User: An arginine at the end of a helix, right beside a glutamate, marks a site on an ArsR family transcriptional regulator from Gammaproteobacteria. The binder is a nanobody, and each chain is numbered sequentially.

Target: MFALKGVLRADTQEKILIYLLTRESGYGSEIAAFYSVAVNPVQKQLARLESDGVVVSHLVGKVRVFQLNPRYPFLEPLKLLLKAALNAYPPALSQALLIKRTRPRQAGKPLVAARTTEE

Starting nanobody: QVQLVETGGGLVQPGGSLRLSCTASGFTLNESAMYWVRQAPGKGLEWLSGINLAIDFTSYARSVKGRFTISRDNAKNTLYLQMNSLQPDDTAVYFCVKGEFSRGPEPDIEYWGQGTQVTVSS

The predicted pose of the binder on its target:
Amino acid sequence: MFALKGVLRADTQEKILIYLLTRESGYGSEIAAFYSVAVNPVQKQLARLESDGVVVSHLVGKVRVFQLNPRYPFLEPLKLLLKAALNAYPPALSQALLIKRTRPRQAGKPLVAARTTEE
Amino acid sequence: QVQLVETGGGLVQPGGSLRLSCTASGFTLNESAMYWVRQAPGKGLEWLSGINLAIDFTSYARSVKGRFTISRDNAKNTLYLQMNSLQPDDTAVYFCVKGEFSRGPEPDIEYWGQGTQVTVSS
Repeated sequence: MFALKGVLRADTQEKILIYLLTRESGYGSEIAAFYSVAVNPVQKQLARLESDGVVVSHLVGKVRVFQLNPRYPFLEPLKLLLKAALNAYPPALSQALLIKRTRPRQAGKPLVAARTTEE
Repeated sequence: QVQLVETGGGLVQPGGSLRLSCTASGFTLNESAMYWVRQAPGKGLEWLSGINLAIDFTSYARSVKGRFTISRDNAKNTLYLQMNSLQPDDTAVYFCVKGEFSRGPEPDIEYWGQGTQVTVSS
């Protein structure tokens, strides 16, 4: 259950803002896939948040990538509110927000040495 | 170049404690997501605990919550894992991992240390 239901009008707003707070940036289909929700509501809320100056976007290849607007006047209070909500989440959701989309190496092989250089 | 070096592993008796250290170079801790994983003999990777250092947010796997504590020392550019009440099934190689979020559709990147062996045995 999301923690800001009485303050935010839609769970989708909280989902987007938490994603951008914790993962720095994201695009509509990526955010929708993370939460297993429909893409269109996420895209609509991203557009509204951008129109209201809460988020900004730029093109990376063919996708429009969003992040929290560093010039938003209430950015720091917003981050504090979102962090408080994040601390109330179930551990499974908190862990998912901290883990990279790319998985660690699987099934019995140590990753030592092979991952310490970029050669 | 990002490098992570784990230290502090060793042999410990059941019920004992160890503190693992992960010293980072090539980046500052305050801009990263970092986590600890372990691999027990003959088993897959198990995520233990992570921290989003930009917002100072931590999370723990259920198997270690209450026994393990993730922390950091920014002056030493070092991440820690305090492990208490250790049991034989905590025996594993422990890895420190730095995540780097991609700013687009490209996959995220992970950097891994060499690992440090923890053995819990009487």

Advisor: That arginine is target R23. Every structure and outcome here is computed, with no experiment behind it. Each step is compared with the current lead, initially the starting nanobody.

User: Is the nanobody with the swap D108Y predicted to bind less well?

Advisor: Yes, far weaker binding is predicted. Binder D108, in CDR3, forms a salt bridge with target R23, lies against K100 and hydrogen-bonds to the R101 backbone. The tyrosine variant cannot be placed reliably. A bulky, neutral ring probably suits these basic neighbours poorly.

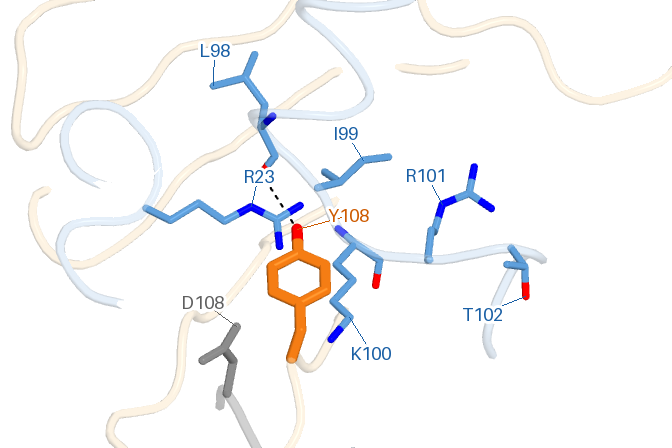
Binder swap D108Y, with the old side chain gray, the new one orange, and target residues including R23, K100 and R101 blue. Here and below, any dashes link polar atoms that lie close in one sampled model; the text follows the consensus of the predictions, so the two can differ.

User: In which direction does N52F shift predicted affinity?

Advisor: Downward; predicted affinity drops sharply. In CDR2, binder N52 hydrogen-bonds to the backbone of target T22. Phenylalanine cannot make that bond and may crowd the spot, and no dependable complex emerges.

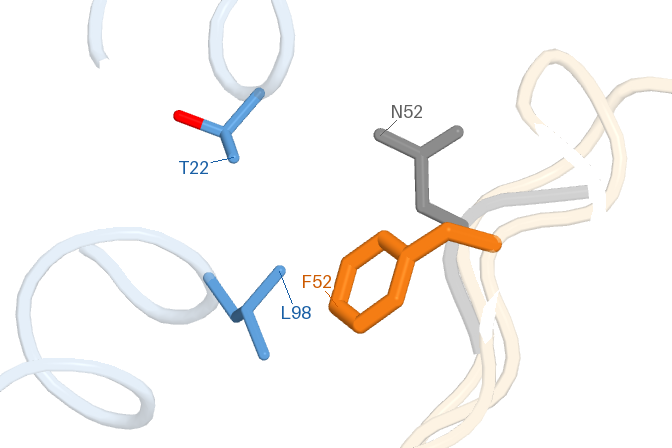
Binder swap N52F beside target T22 and L98.

User: For G99L, which way does modelled binding move, if at all?

Advisor: Upward: modelled binding improves greatly, making this the current lead. Binder G99 in CDR3 only grazes target K100, whereas leucine rests against both I99 and K100, plausibly filling a gap beside their hydrocarbon portions. The nanobody shifts, and its G104 and E106 gain backbone hydrogen bonds to target R101. Binder F101 and P105 give up packing with target K100 and Y27, respectively.

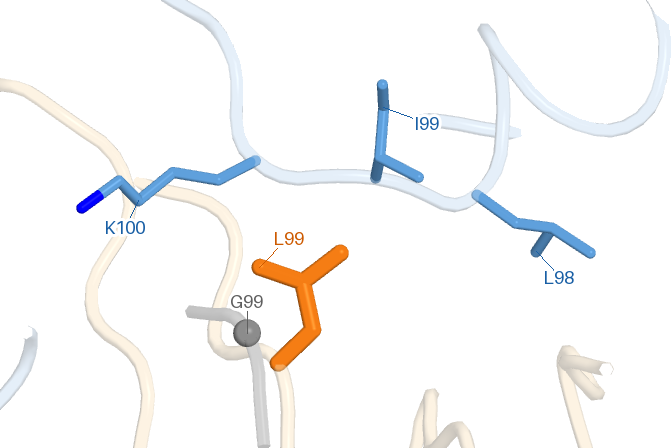
Binder swap G99L near target L98, I99 and K100.

User: Could D108T weaken the modelled interaction?

Advisor: Yes, it is predicted to weaken it severely. No trustworthy arrangement replaces the aspartate's contacts with target R23, K100 and R101. Threonine is small, so bulk alone seems not to be the trouble here; the missing carboxylate probably matters.

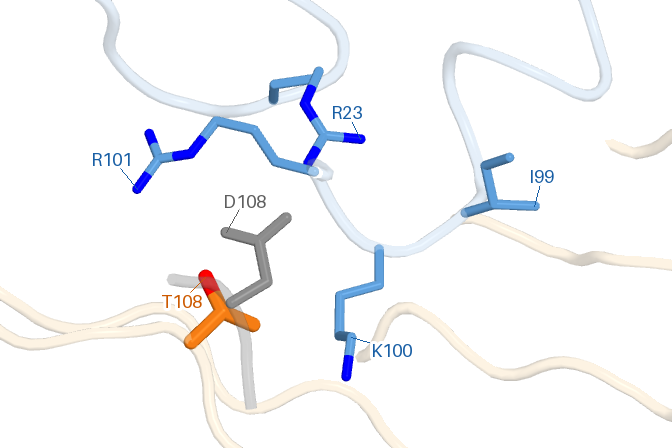
Binder swap D108T, overlaid on the earlier pose, with target R23, K100 and R101.

User: Are D108W and Y111M together expected to make this a weaker binder?

Advisor: Yes, a much weaker one in the prediction, with no reliable placement. Tryptophan removes the charge facing target R23, while binder Y111 in CDR3 has no consistent contact to lose. The other swaps at 108 point to D108W, though this pair does not isolate it.

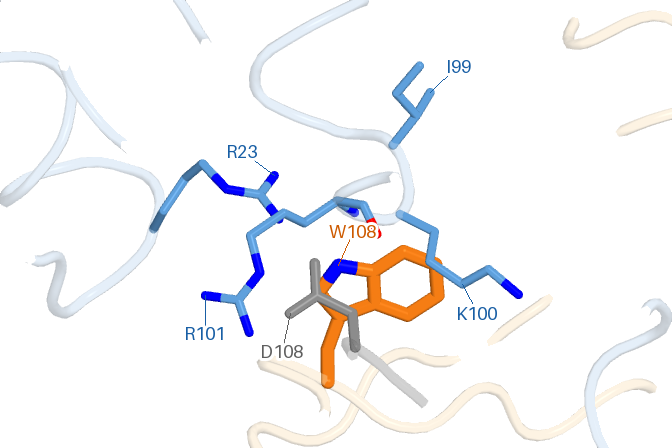
Binder swap D108W, overlaid on the earlier pose, with target R23, K100 and R101.

User: What is the expected effect of S32G with A54S?

Advisor: They are expected to enhance binding, and both join G99L in the current lead. Neither original residue keeps contact with the target. Now binder G32 in CDR1 makes a backbone hydrogen bond to target E24, and binder S54 in CDR2 brushes target L21 and E24. As the pose adjusts, binder F101 meets target T22 and binder S59 leaves target S94. Glycine may let the loop approach more easily, but neither swap earns sole credit.

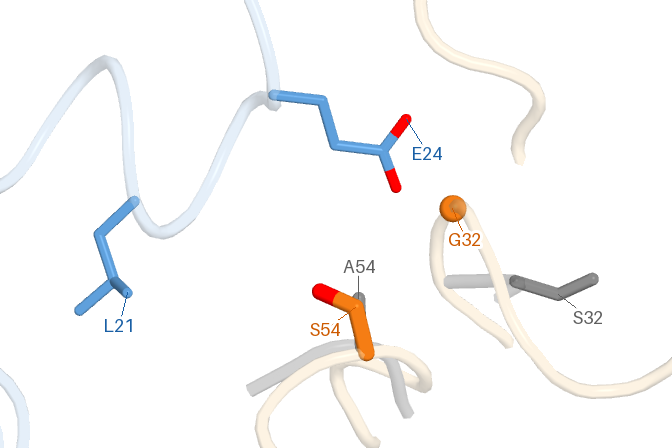
Binder swaps S32G and A54S near target L21 and E24, with the old binder overlaid on the new pose.

User: Is weaker binding expected from Y35F plus F57L?

Advisor: Yes, weaker binding is expected. Binder F57 in CDR2 spans target L86, N87, S94 and L98, while leucine keeps only L98. Binder position 35 in CDR1 skims target L98 either way. New hydrogen bonds to target Q95 come with lost packing at target K100. Losing the broad ring at 57 is the likelier cause, though the swaps are not separated.

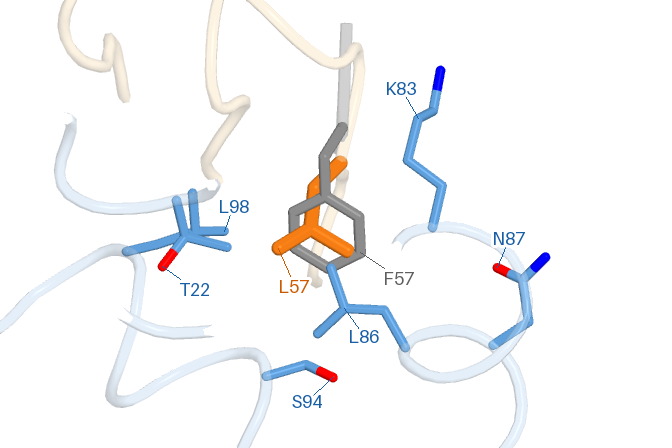
Binder swap F57L with target L86, N87, S94 and L98.

User: Predict the direction in which S102G shifts affinity.

Advisor: Upward; predicted affinity rises, and the current lead takes on this swap. Binder S102 in CDR3 lightly touches target S25, and glycine is just as peripheral, near target S25 and R101. Elsewhere, binder W47 gains packing with target L98 and binder P105 with target V60, while binder F101 leaves target T22. Glycine's backbone freedom may help the loop settle.

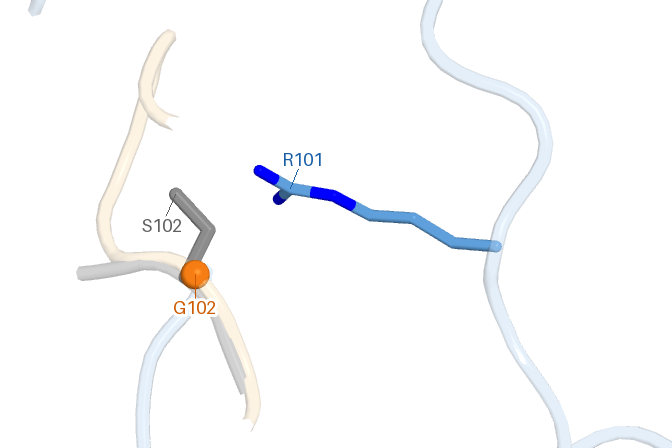
Binder swap S102G beside target R101.

User: Which way does computed binding go with I55T and F101A?

Advisor: Downward: computed binding deteriorates badly. In CDR2, binder I55 lies against target L21 and makes a backbone hydrogen bond to K83; threonine contacts both but lacks the bond. In CDR3, binder F101 covers target R23 and E24, which alanine hardly reaches. The pose moves, parting binder L99 from target I99 and breaking the salt bridge from binder D108 to target R23. Either smaller side chain could contribute.

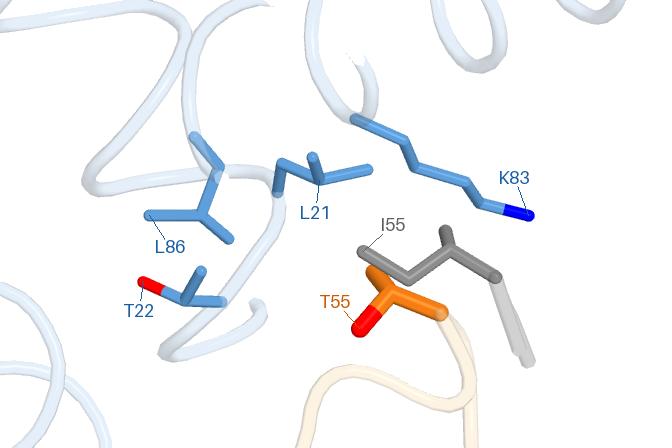
Binder swap I55T with target L21, T22, K83 and L86.

User: Could F101L with E110H weaken the modelled interaction?

Advisor: Yes, a large loss is predicted. Leucine retains the phenylalanine's contacts with target R23 and E24. However, binder E110 in CDR3 sits against target K100, which histidine only grazes. The nanobody shifts, and its L99 and D108 also lose packing with that lysine. Disengaging K100 may explain the drop, but the blame cannot be assigned to one swap.

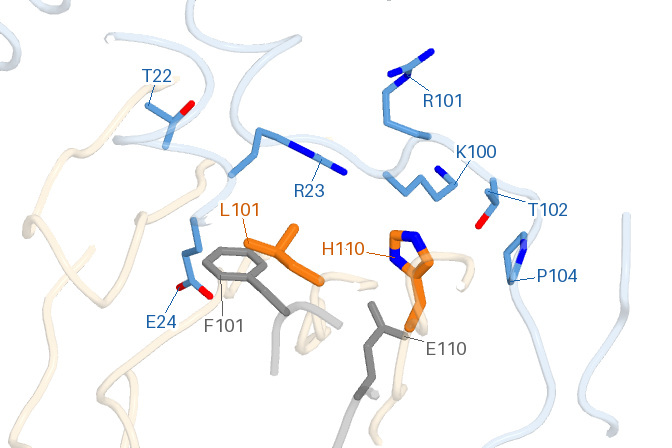
Binder swaps F101L and E110H among target R23, E24, K100 and T102.

User: Is L99W predicted to make this a weaker binder?

Advisor: Yes, it is modelled as weaker. Leucine contacts target I99 and K100, whereas tryptophan keeps only K100, in an altered pose that brings binder framework residue L45 against target R105. The indole is probably too large for the space leucine fills.

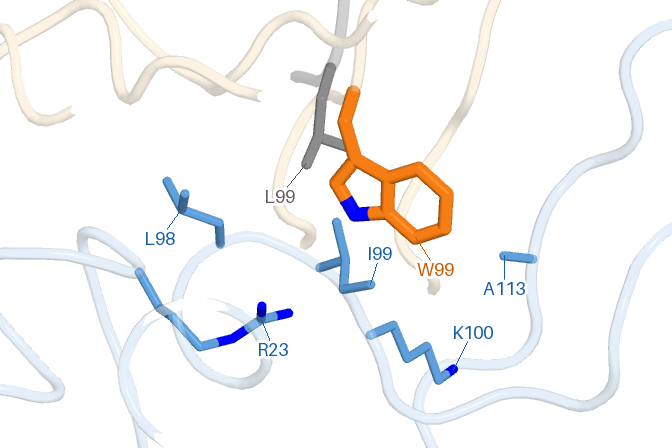
Binder swap L99W near target L98, I99 and K100.

User: What effect is expected from G102M with E110L?

Advisor: They are expected to diminish binding. Methionine turns a glancing contact with target R101 into a backbone hydrogen bond, and leucine, like the glutamate, lies along target K100. Yet binder W47, F57 and P105 lose packing with target I99, L98 and V60, respectively. Reduced loop freedom or the missing negative charge beside the lysine could be responsible.

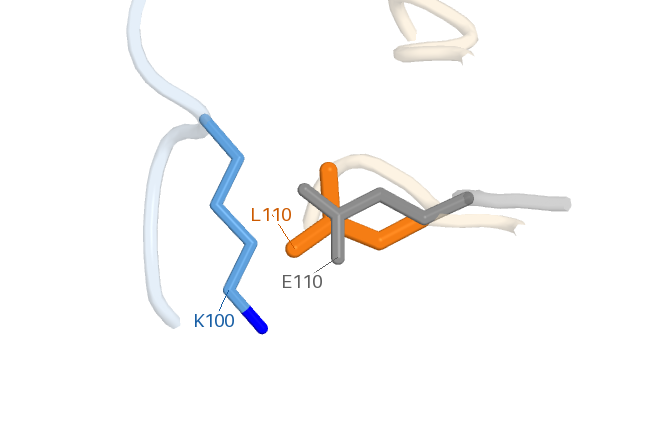
Binder swap E110L beside target K100.

User: Is the I51V variant expected to bind less well than the current lead?

Advisor: No, comparable binding is expected, so the lead stands. Both side chains at this CDR2 position merely skim target L98, so trimming a methyl group probably costs little.

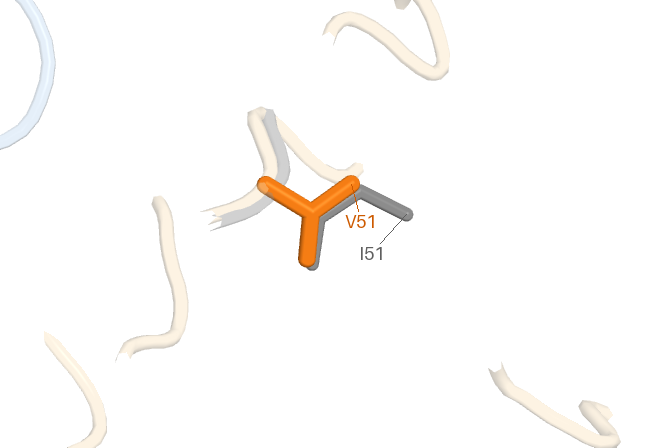
Binder swap I51V, with no target residue near enough to draw.

User: In which direction does F101R shift predicted affinity?

Advisor: Neither; predicted affinity is about unchanged, and the swap is not kept. Like phenylalanine, the arginine rests on target R23 and E24, and it adds hydrogen bonds to the target backbone at T22 and L98. It also puts positive charge near target R23, which loses its salt bridge with binder D108. Gains and losses may cancel, and that bridge alone seems not to explain the aspartate's importance.

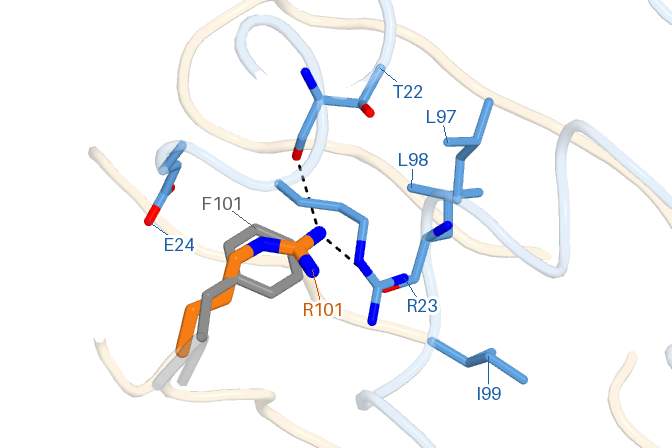
Binder swap F101R with target T22, R23, E24 and L98.

User: For R103S, what is the direction of any change?

Advisor: No real change is predicted, and the current lead stays. Binder R103 in CDR3 hydrogen-bonds to target Q67, while serine makes only faint contacts, including target H58, V60 and V65. That bond appears dispensable.

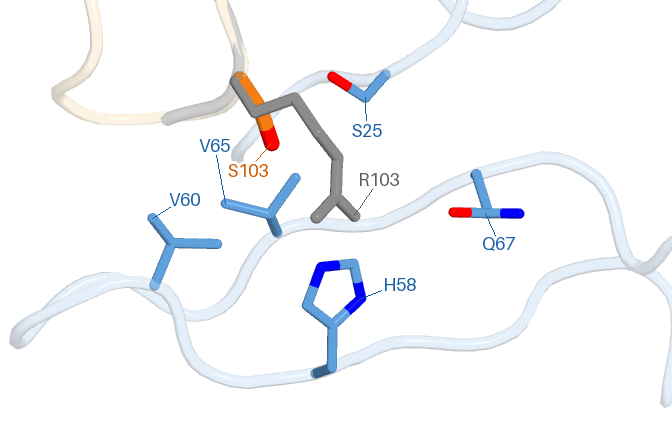
Binder swap R103S near target H58, V60, V65 and Q67.

User: Could L99Q with R103Y weaken the modelled interaction?

Advisor: Yes, the pair is predicted to weaken it. Glutamine still meets target I99 but trades leucine's packing against K100 for a hydrogen bond to its backbone. Tyrosine exchanges the bond to target Q67 for contact with S25, V60 and V65. The pose changes, and binder D108 and E110 lose packing with target K100. Since binder position 103 tolerates serine, L99Q is suspect, although tyrosine's bulk may contribute.

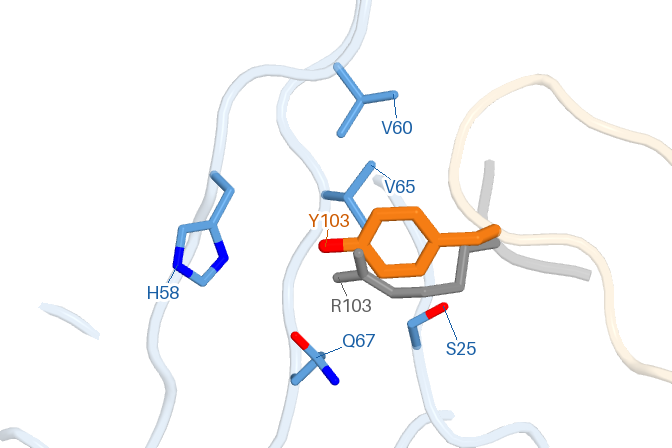
Binder swap R103Y near target S25, V60, V65 and Q67.

User: Which design ranks best overall?

Advisor: The one carrying S32G, A54S, G99L and S102G. It is predicted to bind far better than the start, with a confidently modelled interface.

Its sequence: QVQLVETGGGLVQPGGSLRLSCTASGFTLNEGAMYWVRQAPGKGLEWLSGINLSIDFTSYARSVKGRFTISRDNAKNTLYLQMNSLQPDDTAVYFCVKLEFGRGPEPDIEYWGQGTQVTVSS

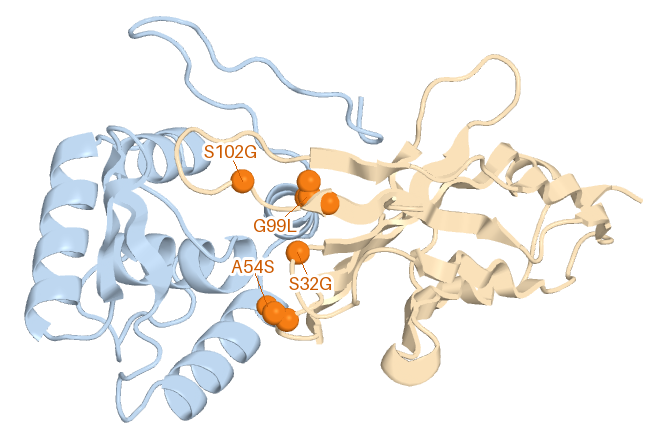
The whole final complex, target pale blue and binder pale orange, with side chains that differ from the start as orange spheres.

User: What does this target want from a binder?

Advisor: The predictions favor a CDR3 that complements target R23, K100 and R101. That means aspartate at binder 108, which in the best design forms salt bridges with both arginines, and a medium-sized hydrophobic residue, leucine, at binder 99 against target I99 and K100. Binder 101 does well with phenylalanine or arginine covering target R23 and E24. Glutamate at binder 110 looks useful, though only paired swaps support it.

In the binder's CDR2, they favor N52 for its hydrogen bond and, again from paired swaps, I55 and aromatic F57 against the target's helices. Binder framework residue W47 adds packing with target Q95, L98 and I99. Glycine is favored at binder 102, as is the pair G32 and S54, while 51 accepts valine and 103 serine.

On the binder, the predictions argue against replacing D108 with a neutral residue, putting large rings at 52 or 99, and combining swaps that loosen the packing around target K100.